# Editing a minibinder against a Fusobacterium transcriptional regulator

The surface this binder covered was largely helical, a stretch of phenylalanines and other nonpolar side chains bordered by charged ones. It belongs to a helix-turn-helix transcriptional regulator from Fusobacterium.

Target sequence: MPVKKLSIVLKELRESRGLTIKKLAELTGLGNGTIGDMETGKSHGSRKSLGKIAKVLNLTPEERNLLDSAFLGREVISSDDPRVTNLNKRERLQHDDFMRDALLFFQDEKVSDEDKQKLFDSLQEAFFTIKLANKRKK

The binder had 76 residues and met the target with two helices.

Starting design: SLAEQDRIIRQMEAQVNRLMALFDRYFDQKDERADGSTGKRRKAELKRMIRATARAIQATIARIQQLLRELAVARQ

Folding the sequences together gives this model.
Amino acid sequence: MPVKKLSIVLKELRESRGLTIKKLAELTGLGNGTIGDMETGKSHGSRKSLGKIAKVLNLTPEERNLLDSAFLGREVISSDDPRVTNLNKRERLQHDDFMRDALLFFQDEKVSDEDKQKLFDSLQEAFFTIKLANKRKK
Amino acid sequence: SLAEQDRIIRQMEAQVNRLMALFDRYFDQKDERADGSTGKRRKAELKRMIRATARAIQATIARIQQLLRELAVARQ
Repeated sequence: MPVKKLSIVLKELRESRGLTIKKLAELTGLGNGTIGDMETGKSHGSRKSLGKIAKVLNLTPEERNLLDSAFLGREVISSDDPRVTNLNKRERLQHDDFMRDALLFFQDEKVSDEDKQKLFDSLQEAFFTIKLANKRKK
Repeated sequence: SLAEQDRIIRQMEAQVNRLMALFDRYFDQKDERADGSTGKRRKAELKRMIRATARAIQATIARIQQLLRELAVARQ
């Protein structure tokens, strides 16, 4: 399935909340030019600017995944791991943010695809081990 | 022992939190070009710290998994 362009996804998400470009810029603290350029394809945006937009729009995990996939230009791997379904909204967003940042950082590193996958598996396992241990303490 | 397991998991939690913070710092630095040499050194330092922290997490989760396997065998 082809990944939607960032400009399209951003416009759809903004309009779904009934916000103008001006209002979204005001709420995020980004300039009108910044959001406009992203929606016309003149700017790619940044990890930081997308985070501000996601917070202001109160994106669901699924909506944030669409935004991140458009930003990366590839589908952000939605885990098939059944432990993901046991996360609440906040934990799901934290998990997806953590894995997105790892994907973004290591995509350009000189590390084999096999070693990258081992690393991603380890990071995901670490995340779930910590969350499980924290639930048991409560 | 349960106490050793808990200590290692807390260590790993600190490592994961550190890695998250390092990612935030790394990705927020891309627009700094005021002093090219200082910005490049800061970015390279963050990359080294990210790589080291990621490798430390790999080692720590492997150690916890080994400990859990050993405890499961001992309870049989």

Every structure here, and every gain, loss or tie, was computed rather than measured. In each trial a script edited the reference, meaning the best design so far, which at first was the starting design.

Trial 1. L19Q and K30R changed the binder's first helix, where L19 lay against target F98 and L123 and K30 had no lasting partner. Judged against the reference, the pair conferred greatly diminished predicted binding. No reliable pose emerged. A polar glutamine may have suited that oily spot poorly, though the edits were not separated.

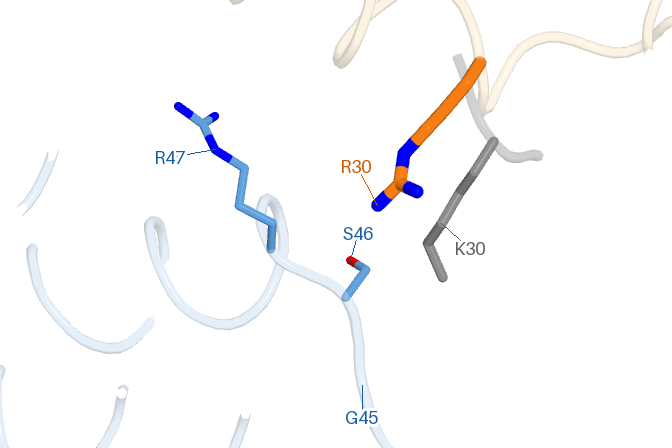
K30R overlaid on the earlier pose, with the old side chain gray, the new one orange and target G45, S46 and R47 blue. Here and below, any dashes link polar atoms that lie close in one sampled model; the description keeps to bonds found in a majority of the models.

Trial 2. R51N replaced a second-helix arginine that formed a salt bridge with target E109. It had no clear effect on predicted binding. The asparagine hydrogen-bonded to E109 while binder K47 took over the salt bridge, which probably compensated.

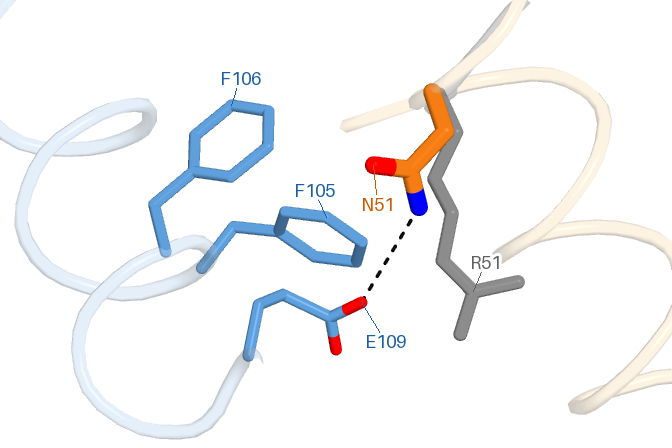
R51N beside target F105, F106 and E109.

Trial 3. I9V and L19Y altered two first-helix contacts: I9 with target T129 and A133, and L19 with target F98 and L123. Engineered into the reference, they sharply loosened modelled binding. The binder could not be placed with confidence. Tyrosine's bulk and hydroxyl may have fitted badly, but this trial alone could not assign blame.

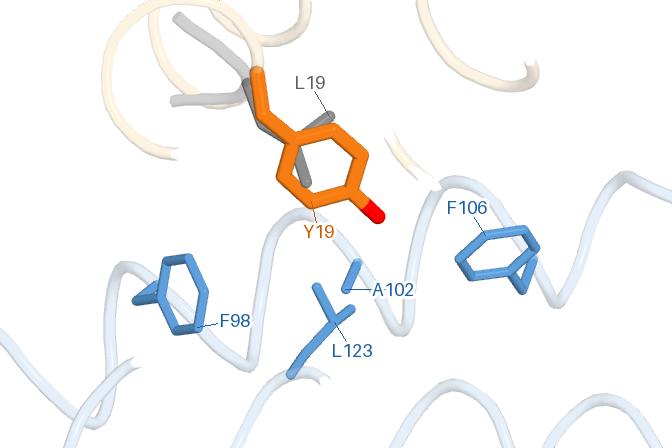
L19Y among target F98, A102, F106 and L123.

Trial 4. E13Y and Y26L came together on the first helix. E13 had touched target I130 and hydrogen-bonded to N134, while Y26 rested on target F105. According to the prediction, the pair made the binder far worse at holding the target. With no dependable pose to inspect, losing the hydrogen bond and losing the aromatic contact were both plausible causes.

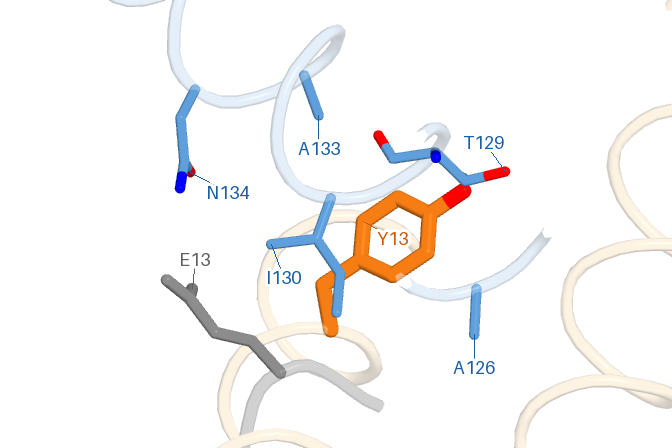
E13Y overlaid on the earlier pose, near target I130, A133 and N134.

Trial 5. R10E and F23V edited the first helix, where R10 sat near the like-charged target K137 and F23 nestled among target F98, D101, A102 and F105. In terms of predicted binding, this was a large step backward. No convincing pose remained, perhaps because a small valine could not fill the space left by the ring.

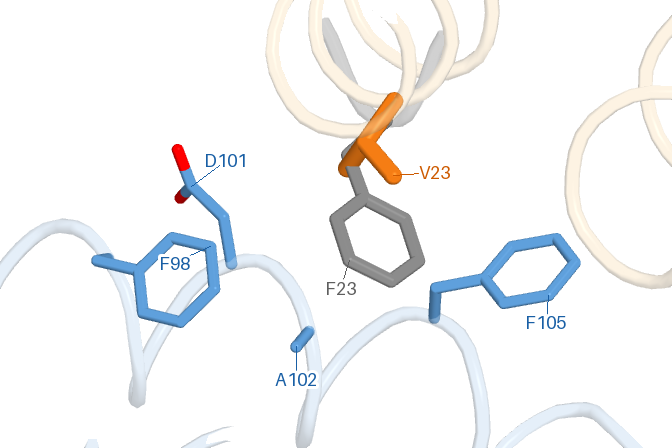
F23V facing target F98, D101, A102 and F105.

Trial 6. Q58M replaced a second-helix glutamine lying against target L119 and S122. Where this edit was made, computed affinity was essentially preserved. Methionine kept only L119, while binder A54 lost target L119 and binder I61 lost target T129. A more hydrophobic contact may have offset those losses.

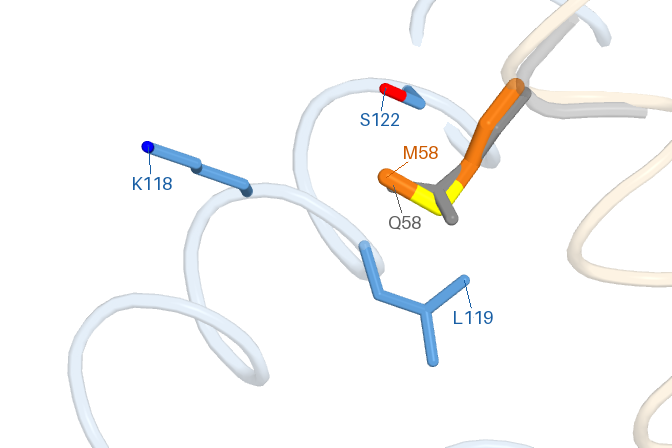
Q58M near target K118, L119 and S122.

Trial 7. L19I and A54L involved both helices. L19 had touched target F98 and L123, and A54 target F106 and L119. Against the reference, the pair conferred much weaker predicted binding. No trustworthy pose was found. Both edits kept nonpolar chemistry, so shape was the likelier problem, whether different branching at 19 or extra bulk at 54.

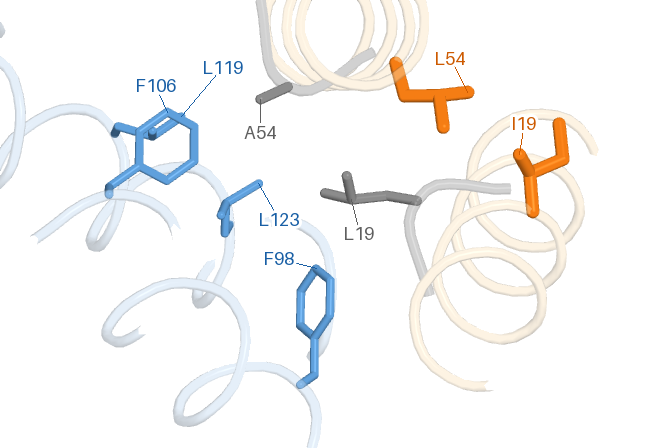
L19I and A54L overlaid on the earlier pose, with target F98, F106, L119 and L123.

Trial 8. R10E alone reversed the positive charge beside target K137. It had no appreciable effect on predicted binding. The glutamate formed a salt bridge with K137 while binder D6 lost its own, apparently an even trade. This pointed to F23V as the damaging edit in trial 5.

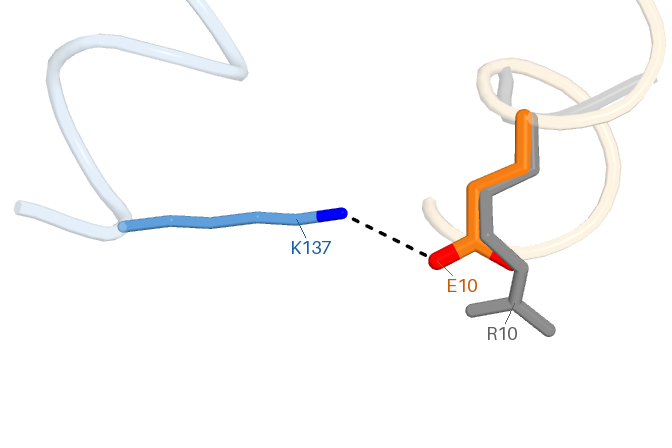
R10E beside target K137.

Trial 9. R10N swapped the same arginine near target K137 for a neutral side chain. Built into the reference, it roughly preserved modelled binding. Asparagine only grazed K137, and the salt bridge from binder D6 again disappeared, possibly cancelling any relief from repulsion.

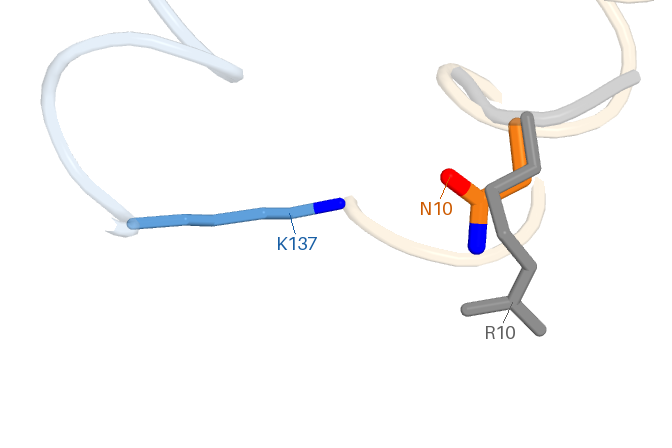
R10N beside target K137.

Trial 10. M12I changed a first-helix methionine that lay across target A126, T129 and I130. According to the prediction, it made the binder better at holding the target, and this design became the reference. Isoleucine kept A126 and I130, and the pose shifted. Binder Y26 now touched target D108 and hydrogen-bonded to E109, and binder K30 formed a salt bridge with D108. Binder M20 left target Q94 and F127, and binder K47 left target F105. The shorter, branched side chain may have helped by letting the binder settle differently.

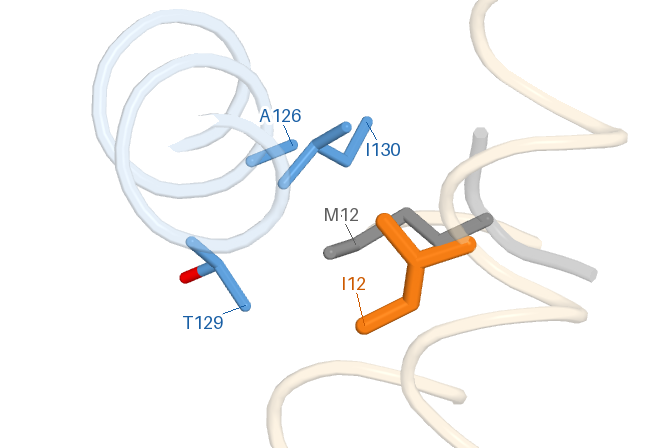
M12I with target A126, T129 and I130.

Trial 11. R10L and Y26H replaced the arginine near target K137 and the tyrosine touching target F105, D108 and E109. For predicted binding, this was neither a gain nor a loss. Leucine hardly met K137, and histidine kept only F105. A new hydrogen bond from binder Q58 to target E109 may have stood in for the tyrosine's.

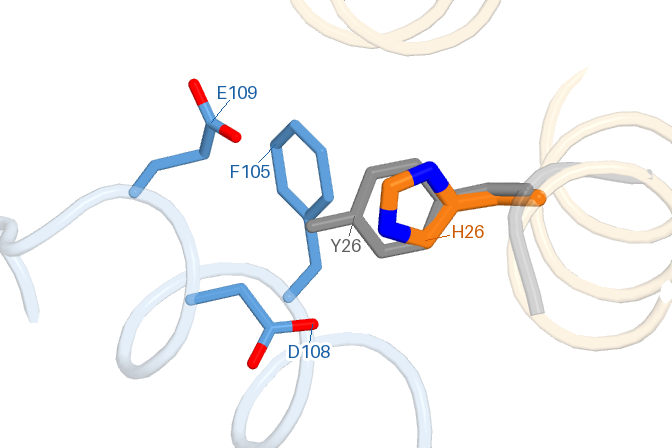
Y26H near target F105, D108 and E109.

Trial 12. Q65E put a charge on a second-helix residue that, in the shifted pose, touched and hydrogen-bonded to target S122. Expected affinity held about steady. Glutamate kept both interactions, probably because it is close to glutamine in shape and also accepts hydrogen bonds.

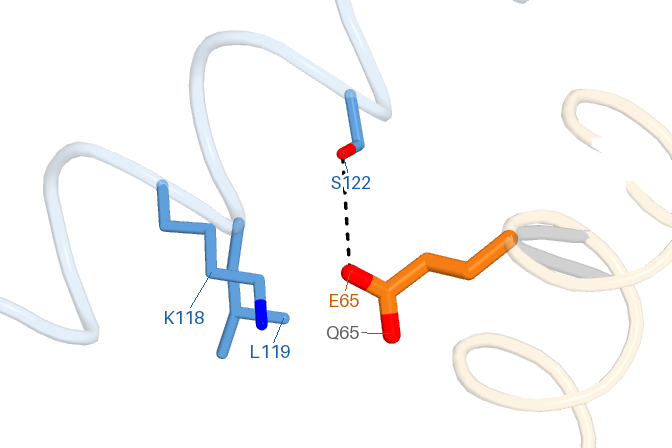
Q65E near target K118, L119 and S122.

Trial 13. D24Y replaced a first-helix aspartate that formed a salt bridge with target R47 but also sat near the negative D101. Judged against the reference, it conferred no real change in predicted binding. Tyrosine found no steady partner, so losing an attraction and a repulsion together may have balanced out.

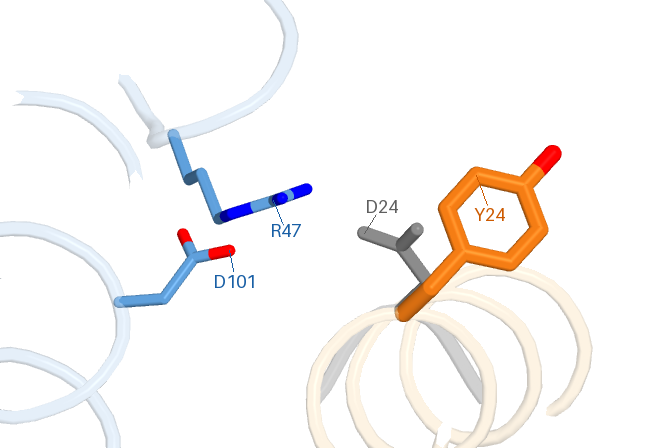
D24Y with target R47 and D101.

Trial 14. M20P and Q58W changed one residue on each helix. M20 had touched target F98, and Q58 now rested on target F105. The pair improved predicted binding and was carried forward with M12I as the new reference. Tryptophan spread across target F105, F106, E109, V111 and L119 and hydrogen-bonded to E109. Proline made no lasting contact, while binder L19 lost target L123 and binder F27 lost target D101. The broad ring, with its NH donor, seemed the likelier source of the gain, since proline usually strains a helix, but neither edit was tried alone.

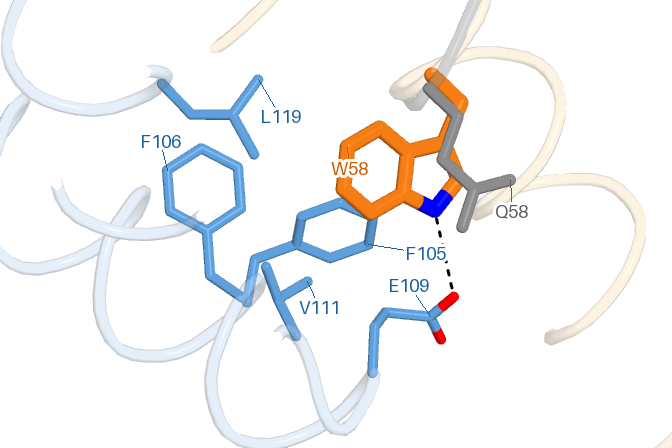
Q58W among target F105, F106, E109, V111 and L119.

Trial 15. Y26V and I64D again spanned both helices. Y26 had lain against target F105 and D108, hydrogen-bonding to D108 and E109, and I64 had touched target L123. Engineered into the reference, the edits greatly loosened modelled binding. No reliable pose resulted. Valine's side chain cannot hydrogen-bond, and aspartate would put a charge against a leucine, so either could have been responsible.

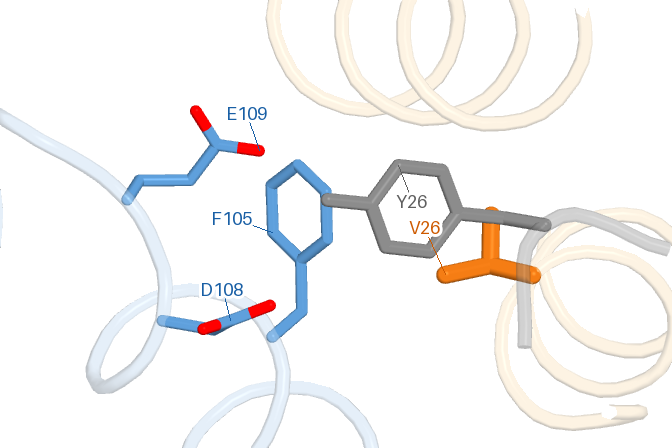
Y26V near target F105, D108 and E109.

Trial 16. R33H changed a first-helix residue with no stable target contact. The prediction left the binder no better or worse at holding the target. Histidine found no partner either, as expected for a position outside the interface.

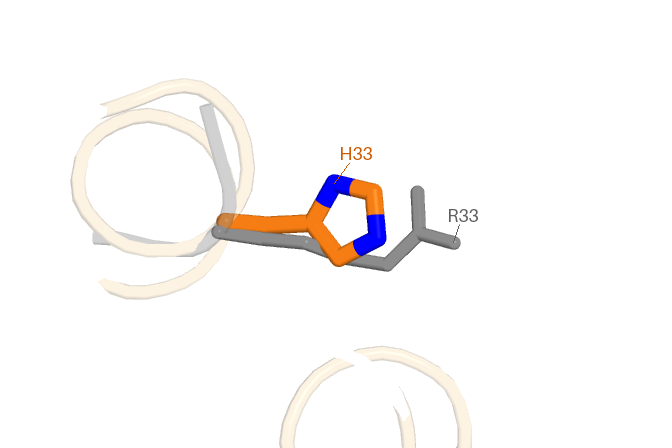
R33H, with no target residue close enough to be drawn.

Trial 17. I9V alone shortened the side chain touching target T129 and A133. In terms of computed binding, it was about level with the reference. Valine kept only T129, so the A133 contact seemed dispensable. That made L19Y the likelier culprit in trial 3, although the reference had since changed.

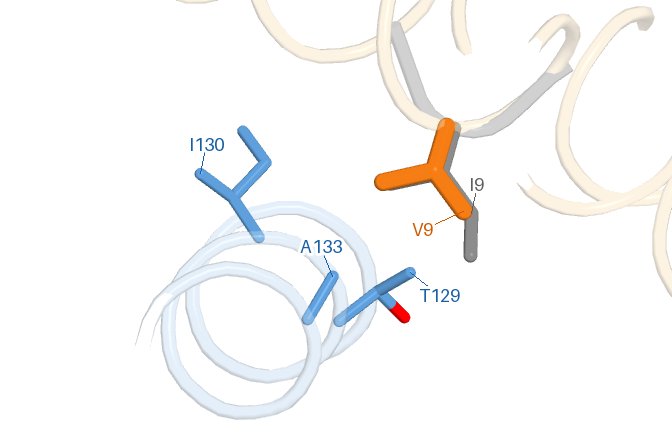
I9V with target T129, I130 and A133.

Trial 18. F23M and F27M replaced two first-helix rings. F23 had pressed on target D101, A102 and F105, and F27 on target R47, L104 and F105. Where these edits were made, predicted affinity fell. M23 kept the same partners, but M27 lost R47, and binder E13 lost its hydrogen bond to target N134. Flexible methionines probably matched this surface less well than flat rings, though each edit's share was unknown.

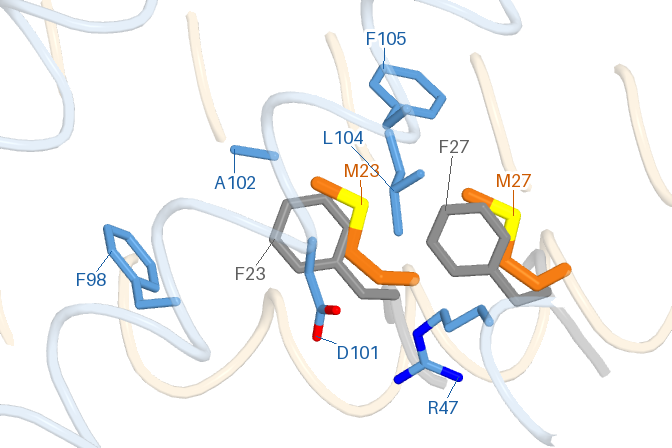
F23M and F27M with target R47, D101, A102, L104 and F105.

The best design overall came from trial 14. It carried M12I, M20P and Q58W, and was predicted to bind better than the start, with a confidently modelled interface.

Final design: SLAEQDRIIRQIEAQVNRLPALFDRYFDQKDERADGSTGKRRKAELKRMIRATARAIWATIARIQQLLRELAVARQ

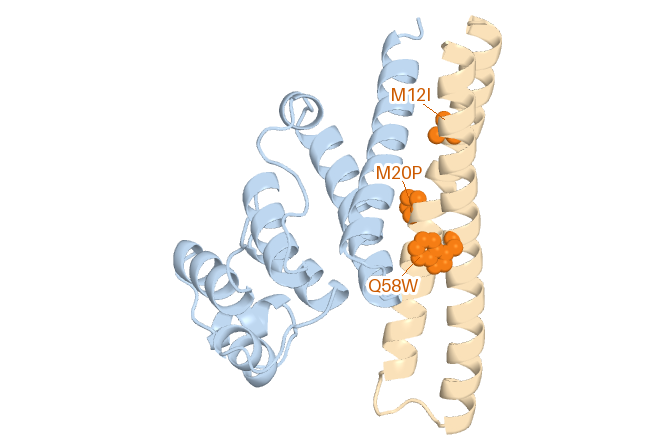
The whole final complex, with the target pale blue, the binder pale orange and side chains that differ from the start as orange spheres.

The predictions favored a binder that surrounded target F105 with aromatic rings: F23, Y26 and F27 from the first helix and W58 from the second, the last tested only alongside P20. They also favored isoleucine over methionine at binder position 12, against target A126 and I130. Binder V16, L19, A54, I57, I61, I64 and L68 supplied further nonpolar contact. Around that core, binder Y26, K30 and W58 offered hydrogen bonds or a positive charge to target D108 and E109, and binder E13 hydrogen-bonded to target N134.

Binder positions 9, 10, 24, 33, 51 and 65 tolerated the edits tried, without predicted gain. The clearest thing to avoid was shrinking F23 to valine. Evidence from paired edits also argued for keeping leucine at 19, rings at 23, 26 and 27, glutamate at 13, a small residue at 54 and an uncharged one at 64.